Redesigning a minibinder against Nitrosococcus oceani peptide deformylase

A phenylalanine on a loop of the target, peptide deformylase from Nitrosococcus oceani, stood out at this site: side chains from both helices of the 69-residue starting binder gathered around it.

Target sequence: MAILNILHYPDPRLRRKAQPVAAVDKSIKKLADDMLETMYQAPGIGLAAVQVNVPKQVVVIDISEDKSSPLVLINPEIVARQGKAESEEGCLSVPEIFEPVTRAAEITVHYLDREGQKQELQTQELLATCIQHELDHLEGKLFIDYFSTLKRQRIRKKAEKRQRLSA

Starting binder: NRRKRAIEEFFIRLHAIFMYLYYRAFRRVERLARGLPEGERERLKREFRRIARRLARRIQRAKEEALRQ

Structure prediction before any mutation:
Amino acid sequence: MAILNILHYPDPRLRRKAQPVAAVDKSIKKLADDMLETMYQAPGIGLAAVQVNVPKQVVVIDISEDKSSPLVLINPEIVARQGKAESEEGCLSVPEIFEPVTRAAEITVHYLDREGQKQELQTQELLATCIQHELDHLEGKLFIDYFSTLKRQRIRKKAEKRQRLSA
Amino acid sequence: NRRKRAIEEFFIRLHAIFMYLYYRAFRRVERLARGLPEGERERLKREFRRIARRLARRIQRAKEEALRQ
């Protein structure tokens, strides 16, 4: 398994729209496995393929404490949303930002699993928030897009300083 | 400036570790809070979230101090 490079805001590749996966073949399975390992090492609880420079509709999530519940979502689509909840979010692609975001409180999502089988999941709380956050990446959206102009300006300035220090 | 790059990289990773631990802790807080009246449940969850935000800001202040040296 390989550790993939995670793109950082304001990298324009984060703004790409991900393409559907035609078939869950060995290359897609390897991508998902590499993404899980990358997520665990970071560490994080969710990662979208766009964040590792692959514009395909692949998401990995694990909200367990012991790496025991990996969830692979391929071609995911939220088909129902109910209610609202506010929670603090962070993103491996927008380092050092931890701010509240309002999302649907409950969702139903359709997806293909790692074996290519159709699945339906109805969920709430942390997993619902995480799925919505990661699916935004597939549309080229970042959680900071929900922030005020002033807050986004501060985040951009911070990211530009970080870029000047990078090799 | 290798020193400043190293400090930057350290704090980026430290913040990721903080968020990871926060999500695990908050999930446990949510489960424990289910035994409380709804008003108290929401108040305690909000307070835990406020504490987490203050800690995140303190981490950023520590980074700024390290970069000034």

All structures and effects here were computed by comparing predicted interfaces, and none was measured. Each variant was made from the parent, meaning the best design at that point. Edited residues belong to the binder, and the partners they touched belong to the target.

1. His15→Tyr + Arg49→Glu. His15, on the first helix, rested against Glu96, while Arg49, on the second, formed salt bridges with Glu86 and Glu88. With both edits, the complex was predicted to form less readily, so the parent stayed. Tyr15 still touched Glu96, but Glu49 lost both bridges. Neither edit could be blamed from this pair alone.

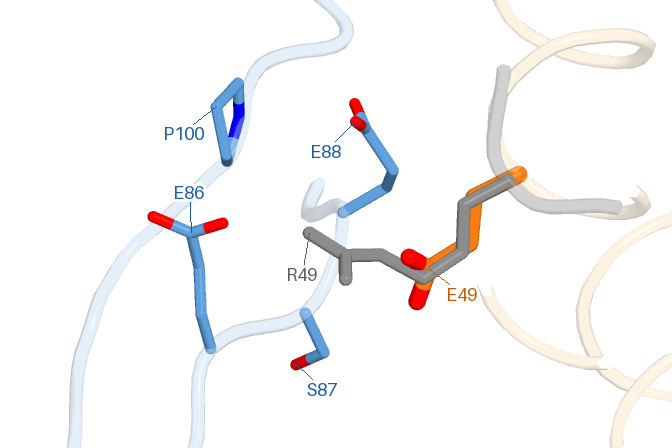
Arg49→Glu near target Glu86 and Glu88, with the old side chain gray, the new one orange and target residues blue. Each close-up shows one of several predicted models, with close polar atoms joined by dashes; the discussion ignores those that don't recur across predictions.

2. His15→Tyr. This time only the histidine beside Glu96 changed. I'd call the edit neutral for predicted binding, and it was not kept. Tyr15 also reached Phe98, but binder Gln60 lost its hydrogen bond to Glu96, perhaps cancelling the gain.

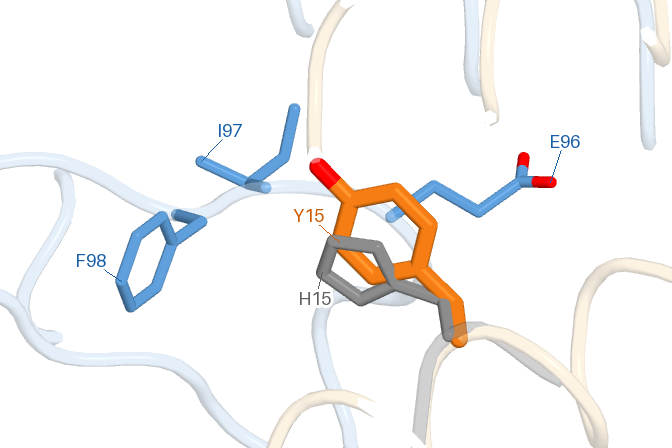
His15→Tyr near target Glu96, Ile97 and Phe98.

3. Arg49→Phe. The arginine had paired with Glu86 and Glu88 on a target strand. Next to the parent, this variant was predicted to bind about equally well and was set aside. Phe49 lay against Glu88 and Phe98, so nonpolar contact may have replaced charge pairing, or the bridges were worth little.

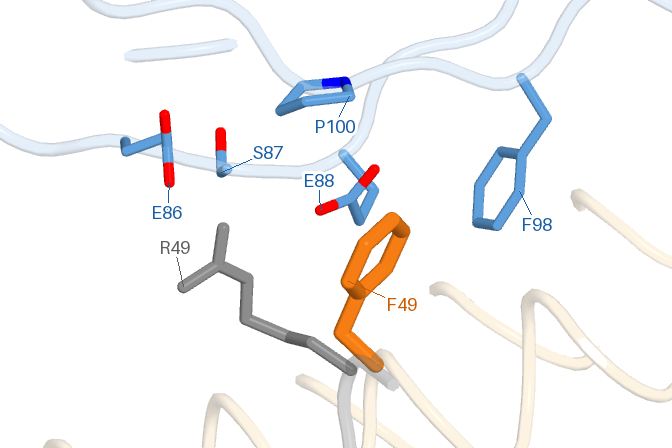
Arg49→Phe near target Glu86, Glu88 and Phe98.

4. Tyr22→Val. This first-helix tyrosine leaned on Phe98. With valine there, the binder was predicted to bind worse, and the edit was dropped. Val22 only grazed Phe98, and binder Phe18 lost contact with it too. Valine was probably too short to support that aromatic cluster.

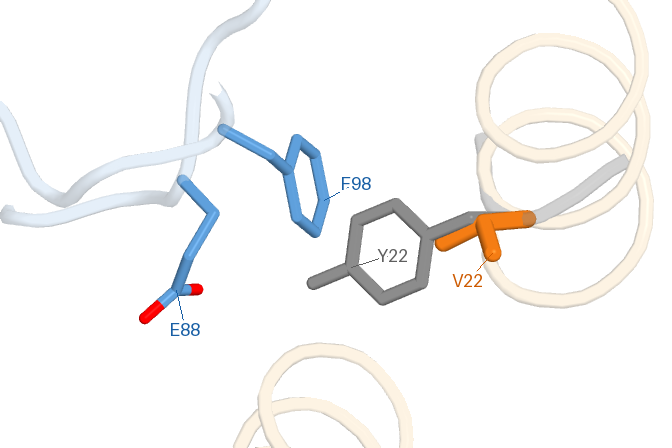
Tyr22→Val near target Glu88 and Phe98.

5. Gln60→Arg. The glutamine, on the second helix, hydrogen-bonded to Glu96 and Lys158. Judged against the parent, the edit left modelled binding essentially unchanged and was not adopted. Arg60 lost both bonds and sat near the positive Lys158, so the contacts did not explain this tolerance.

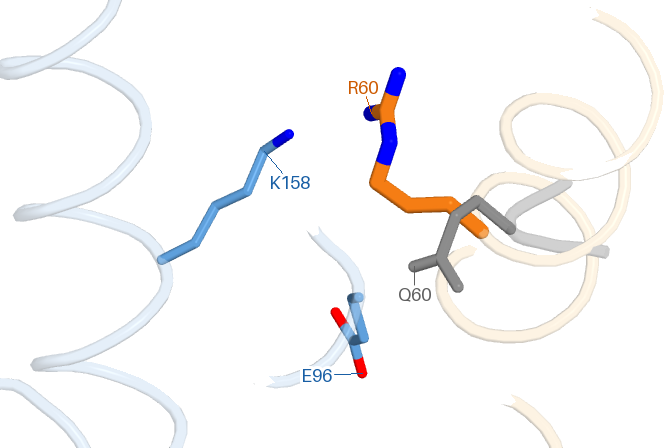
Gln60→Arg near target Glu96 and Lys158.

6. Arg49→Glu. The arginine bridging Glu86 and Glu88 had its charge reversed, with no accompanying edit. That appeared inconsequential for predicted binding, and the parent stayed. Glu49 touched Glu88 despite their like charges. Exposed salt bridges often contribute little because water competes for them. The first variant's penalty apparently required both edits.

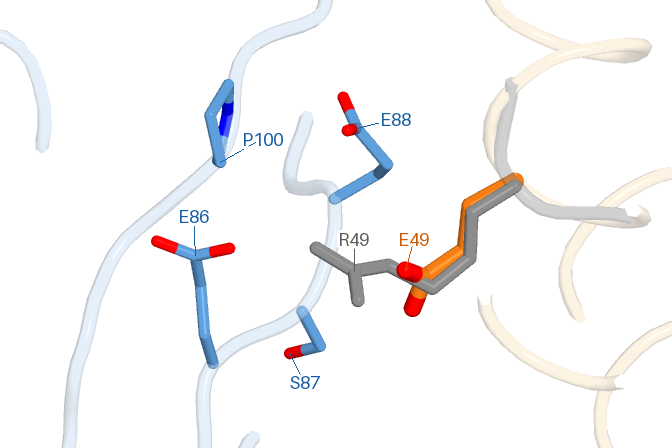
Arg49→Glu near target Glu86, Ser87 and Glu88.

7. Met19→Leu + Arg27→His. On the first helix, Met19 touched Gly90 and Phe98, while Arg27 touched Ile63 and hydrogen-bonded to its backbone. With these edits, the complex was predicted to form more readily, and this became the parent. Leu19 kept the same partners. His27 lost the hydrogen bond but contacted both Ile63 and Leu126, and binder Glu30 gained a bond to the Leu126 backbone. Less flexible side chains may have suited these nonpolar patches, though neither edit was tested separately.

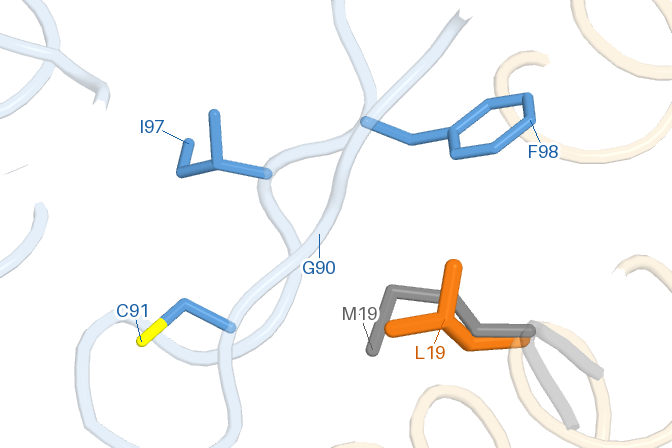
Met19→Leu near target Gly90 and Phe98.

8. Arg13→Lys. This first-helix arginine hydrogen-bonded to the Gln41 backbone. I'd call the swap neutral for modelled binding, and it was not kept. Lys13 bonded to the backbones of Gln41 and Ala42, suggesting that either positive donor could serve.

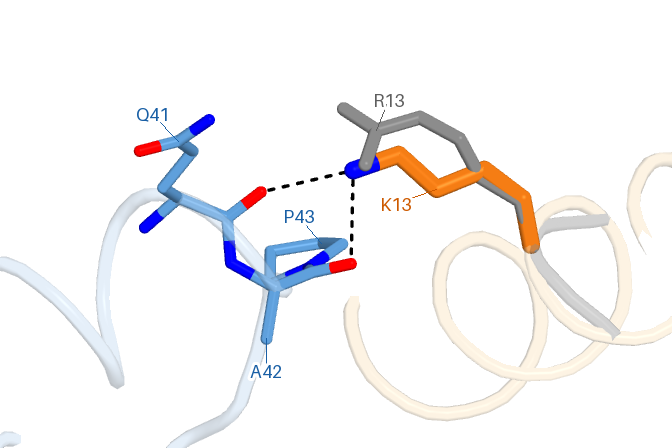
Arg13→Lys near target Gln41 and Ala42.

9. Tyr22→Phe + Arg49→Glu. Tyr22 sat against Phe98, and Arg49 bridged Glu86 and Glu88. Next to the parent, the variant probably bound worse in the prediction and was dropped. Phe22 still met Phe98, while Glu49 traded the bridges for a hydrogen bond to the Glu88 backbone. The missing hydroxyl may have mattered, but this pair could not show that.

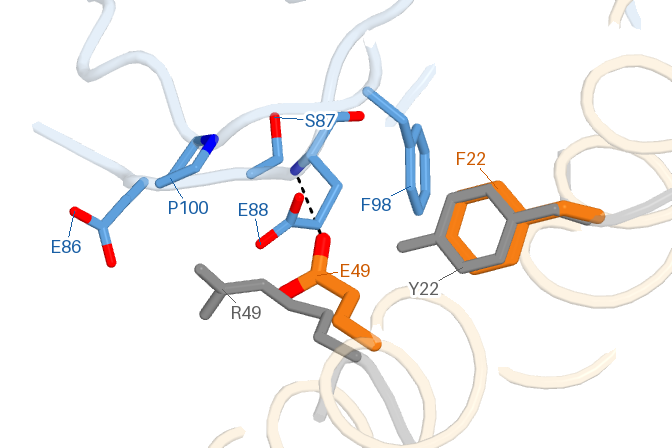
Tyr22→Phe + Arg49→Glu near target Glu86, Glu88 and Phe98.

10. Lys4→Met + Ala52→Phe. Lys4, near the binder's amino terminus, touched Leu165, and Ala52, on the second helix, touched Phe98. With both replaced, the binder was expected to bind about equally well, so the parent stayed. Each new residue kept the old partner, and the added hydrophobic surface apparently found little more to cover.

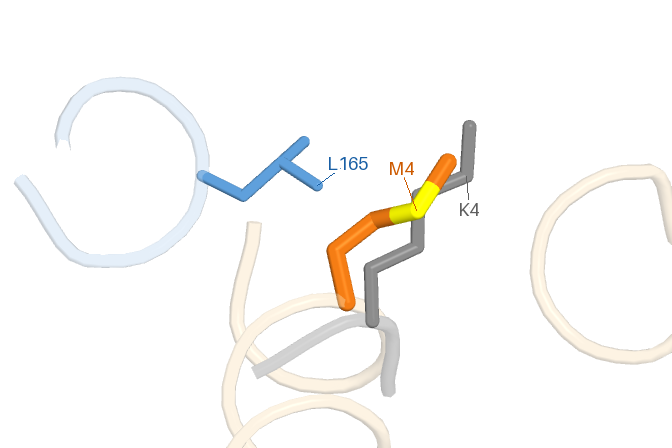
Lys4→Met near target Leu165.

11. Arg28→Phe + Arg53→Asn. Arg28 formed a salt bridge with Glu65, while Arg53, on the second helix, bridged Glu88 and touched Phe98. Judged against the parent, the pair conferred no clear change in predicted binding and was set aside. Phe28 only brushed Glu65, whereas Asn53 hydrogen-bonded to Glu88 and still met Phe98. Neither bridge seemed essential.

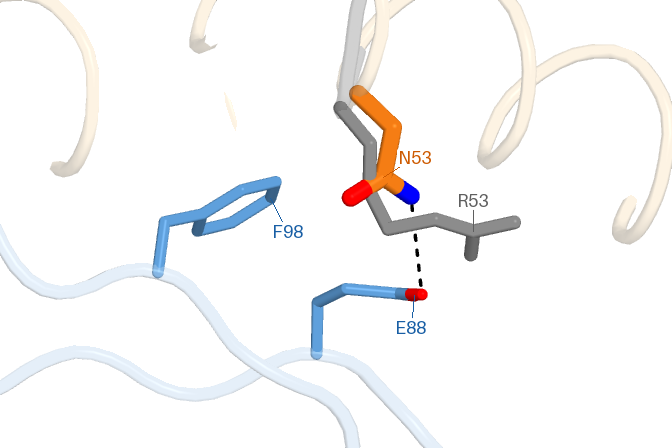
Arg53→Asn near target Glu88 and Phe98.

12. Arg28→Lys. The arginine had reached from the first helix to Glu65 on a target loop. The edit appeared inconsequential for computed binding and was not adopted. Lys28 preserved the charge and the salt bridge, as expected of a conservative swap.

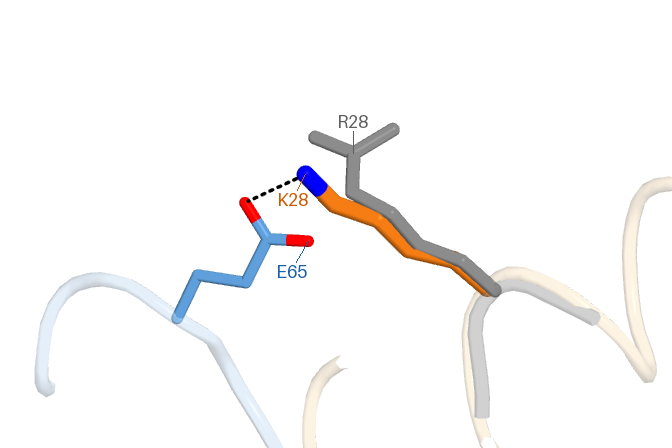
Arg28→Lys near target Glu65.

13. Glu8→Tyr. Early in the first helix, Glu8 bridged Arg162 and touched Leu165, with the acidic Glu96 close by. With tyrosine, the complex was predicted to form slightly more readily, making this the parent. Tyr8 lay against Arg162 and Leu165. Relief of the repulsion from Glu96, along with a broader packing surface, probably outweighed the lost bridge.

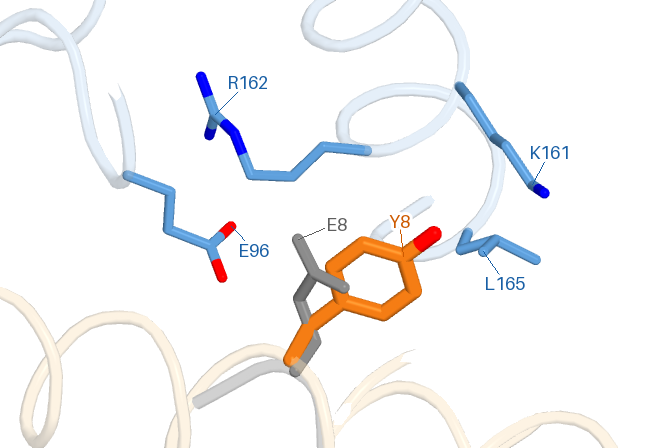
Glu8→Tyr near target Glu96, Arg162 and Leu165.

14. Arg49→Glu. In the updated parent, Arg49 still paired with Glu86 and Glu88. I'd call the reversal neutral for predicted binding, and it was not kept. Glu49 merely touched Glu88, while binder Lys45 gained a possibly compensating hydrogen bond to the Glu86 backbone.

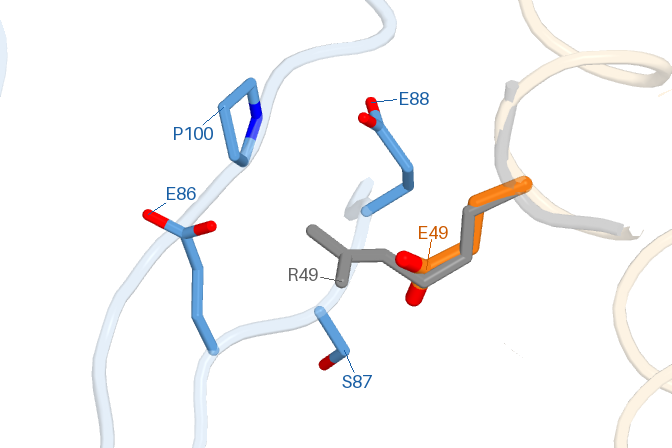
Arg49→Glu near target Glu86, Glu88 and Pro100.

15. His15→Phe. The histidine contacted only Glu96. Next to the parent, this variant was predicted to bind slightly better and took its place. Phe15 spread across Glu96, Ile97 and Phe98, so a nonpolar ring plausibly fitted this loop more closely. Tyrosine, neutral in an earlier parent, had not reached Ile97.

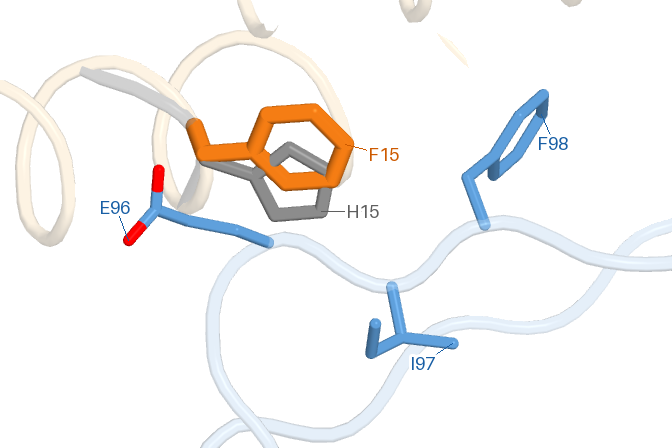
His15→Phe near target Glu96, Ile97 and Phe98.

16. Tyr22→Phe. The ring resting on Phe98 lost only its hydroxyl. Without it, the binder was predicted to bind worse, and the parent stayed. Phe22 touched Phe98 and Glu88, but binder Arg13 lost its bonds to the target backbone and binder Phe15 left Ile97. The binder may have shifted, although the contacts revealed no direct role for the hydroxyl.

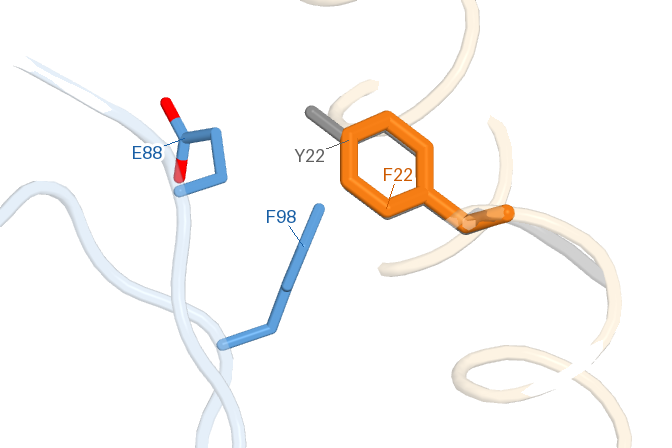
Tyr22→Phe near target Glu88 and Phe98.

17. Arg49→Glu. The arginine again started out bridging Glu86 and Glu88. Judged against the parent, the edit conferred no real change in modelled binding and was set aside. Glu49 retained only its contact with Glu88, further suggesting that these bridges were dispensable.

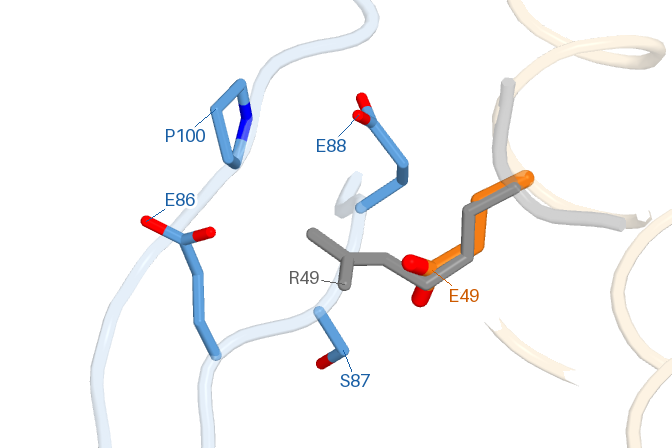
Arg49→Glu near target Glu86 and Glu88.

18. Tyr22→Leu. The tyrosine against Phe98 gave way to a branched aliphatic side chain. This appeared severely detrimental to predicted binding and was dropped. The binder could no longer be placed reliably, so no new contacts could be read. As with valine, hydrophobicity alone was apparently insufficient.

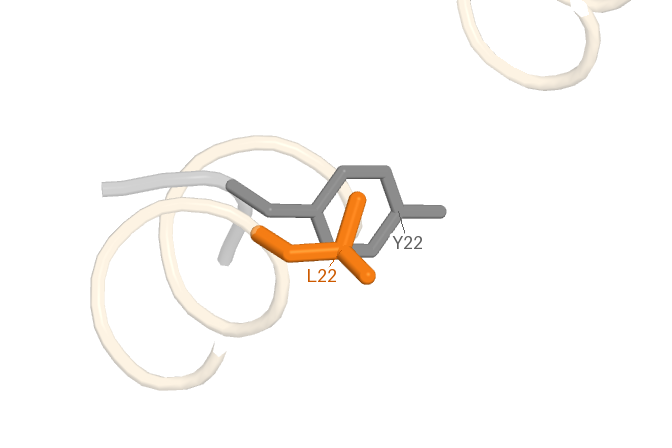
Tyr22→Leu, with the old binder superimposed on the new pose.

The best design was variant 15, carrying Glu8→Tyr + His15→Phe + Met19→Leu + Arg27→His. It was predicted to bind far better than the starting binder, and its interface was modelled with confidence.

Final binder: NRRKRAIYEFFIRLFAIFLYLYYRAFHRVERLARGLPEGERERLKREFRRIARRLARRIQRAKEEALRQ

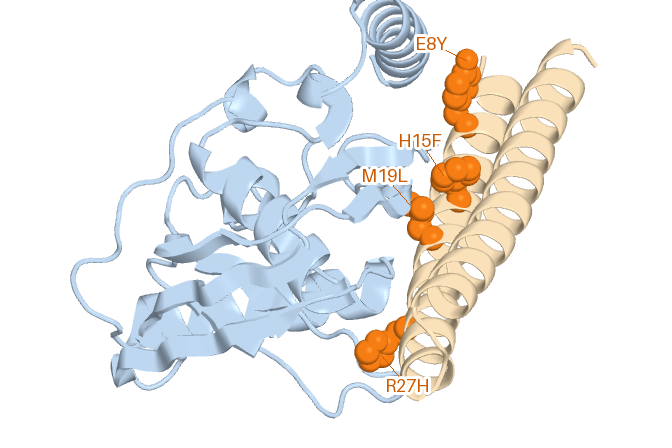
The final complex, with the target pale blue, the binder pale orange and side chains that differ from the start as orange spheres.

The predictions favored a largely nonpolar collar around target Phe98, built from binder Phe15, Phe18, Leu19 and Tyr22 and backed by Ala52 and Ala56. Position 22 was the most demanding of those tested and preferred tyrosine. On either side, they favored binder Tyr8 against target Arg162 and Leu165, and binder His27, introduced together with Leu19, against target Ile63 and Leu126. Binder Tyr20 and Tyr23 covered target Ile45 but were never varied.

Binder positions 13, 28, 49, 53 and 60 tolerated the replacements tried without gaining from them, as did positions 4 and 52. The predictions argued against combining Tyr15 with Glu49 in the binder and, above all, against stripping its Tyr22 of either the ring or the hydroxyl.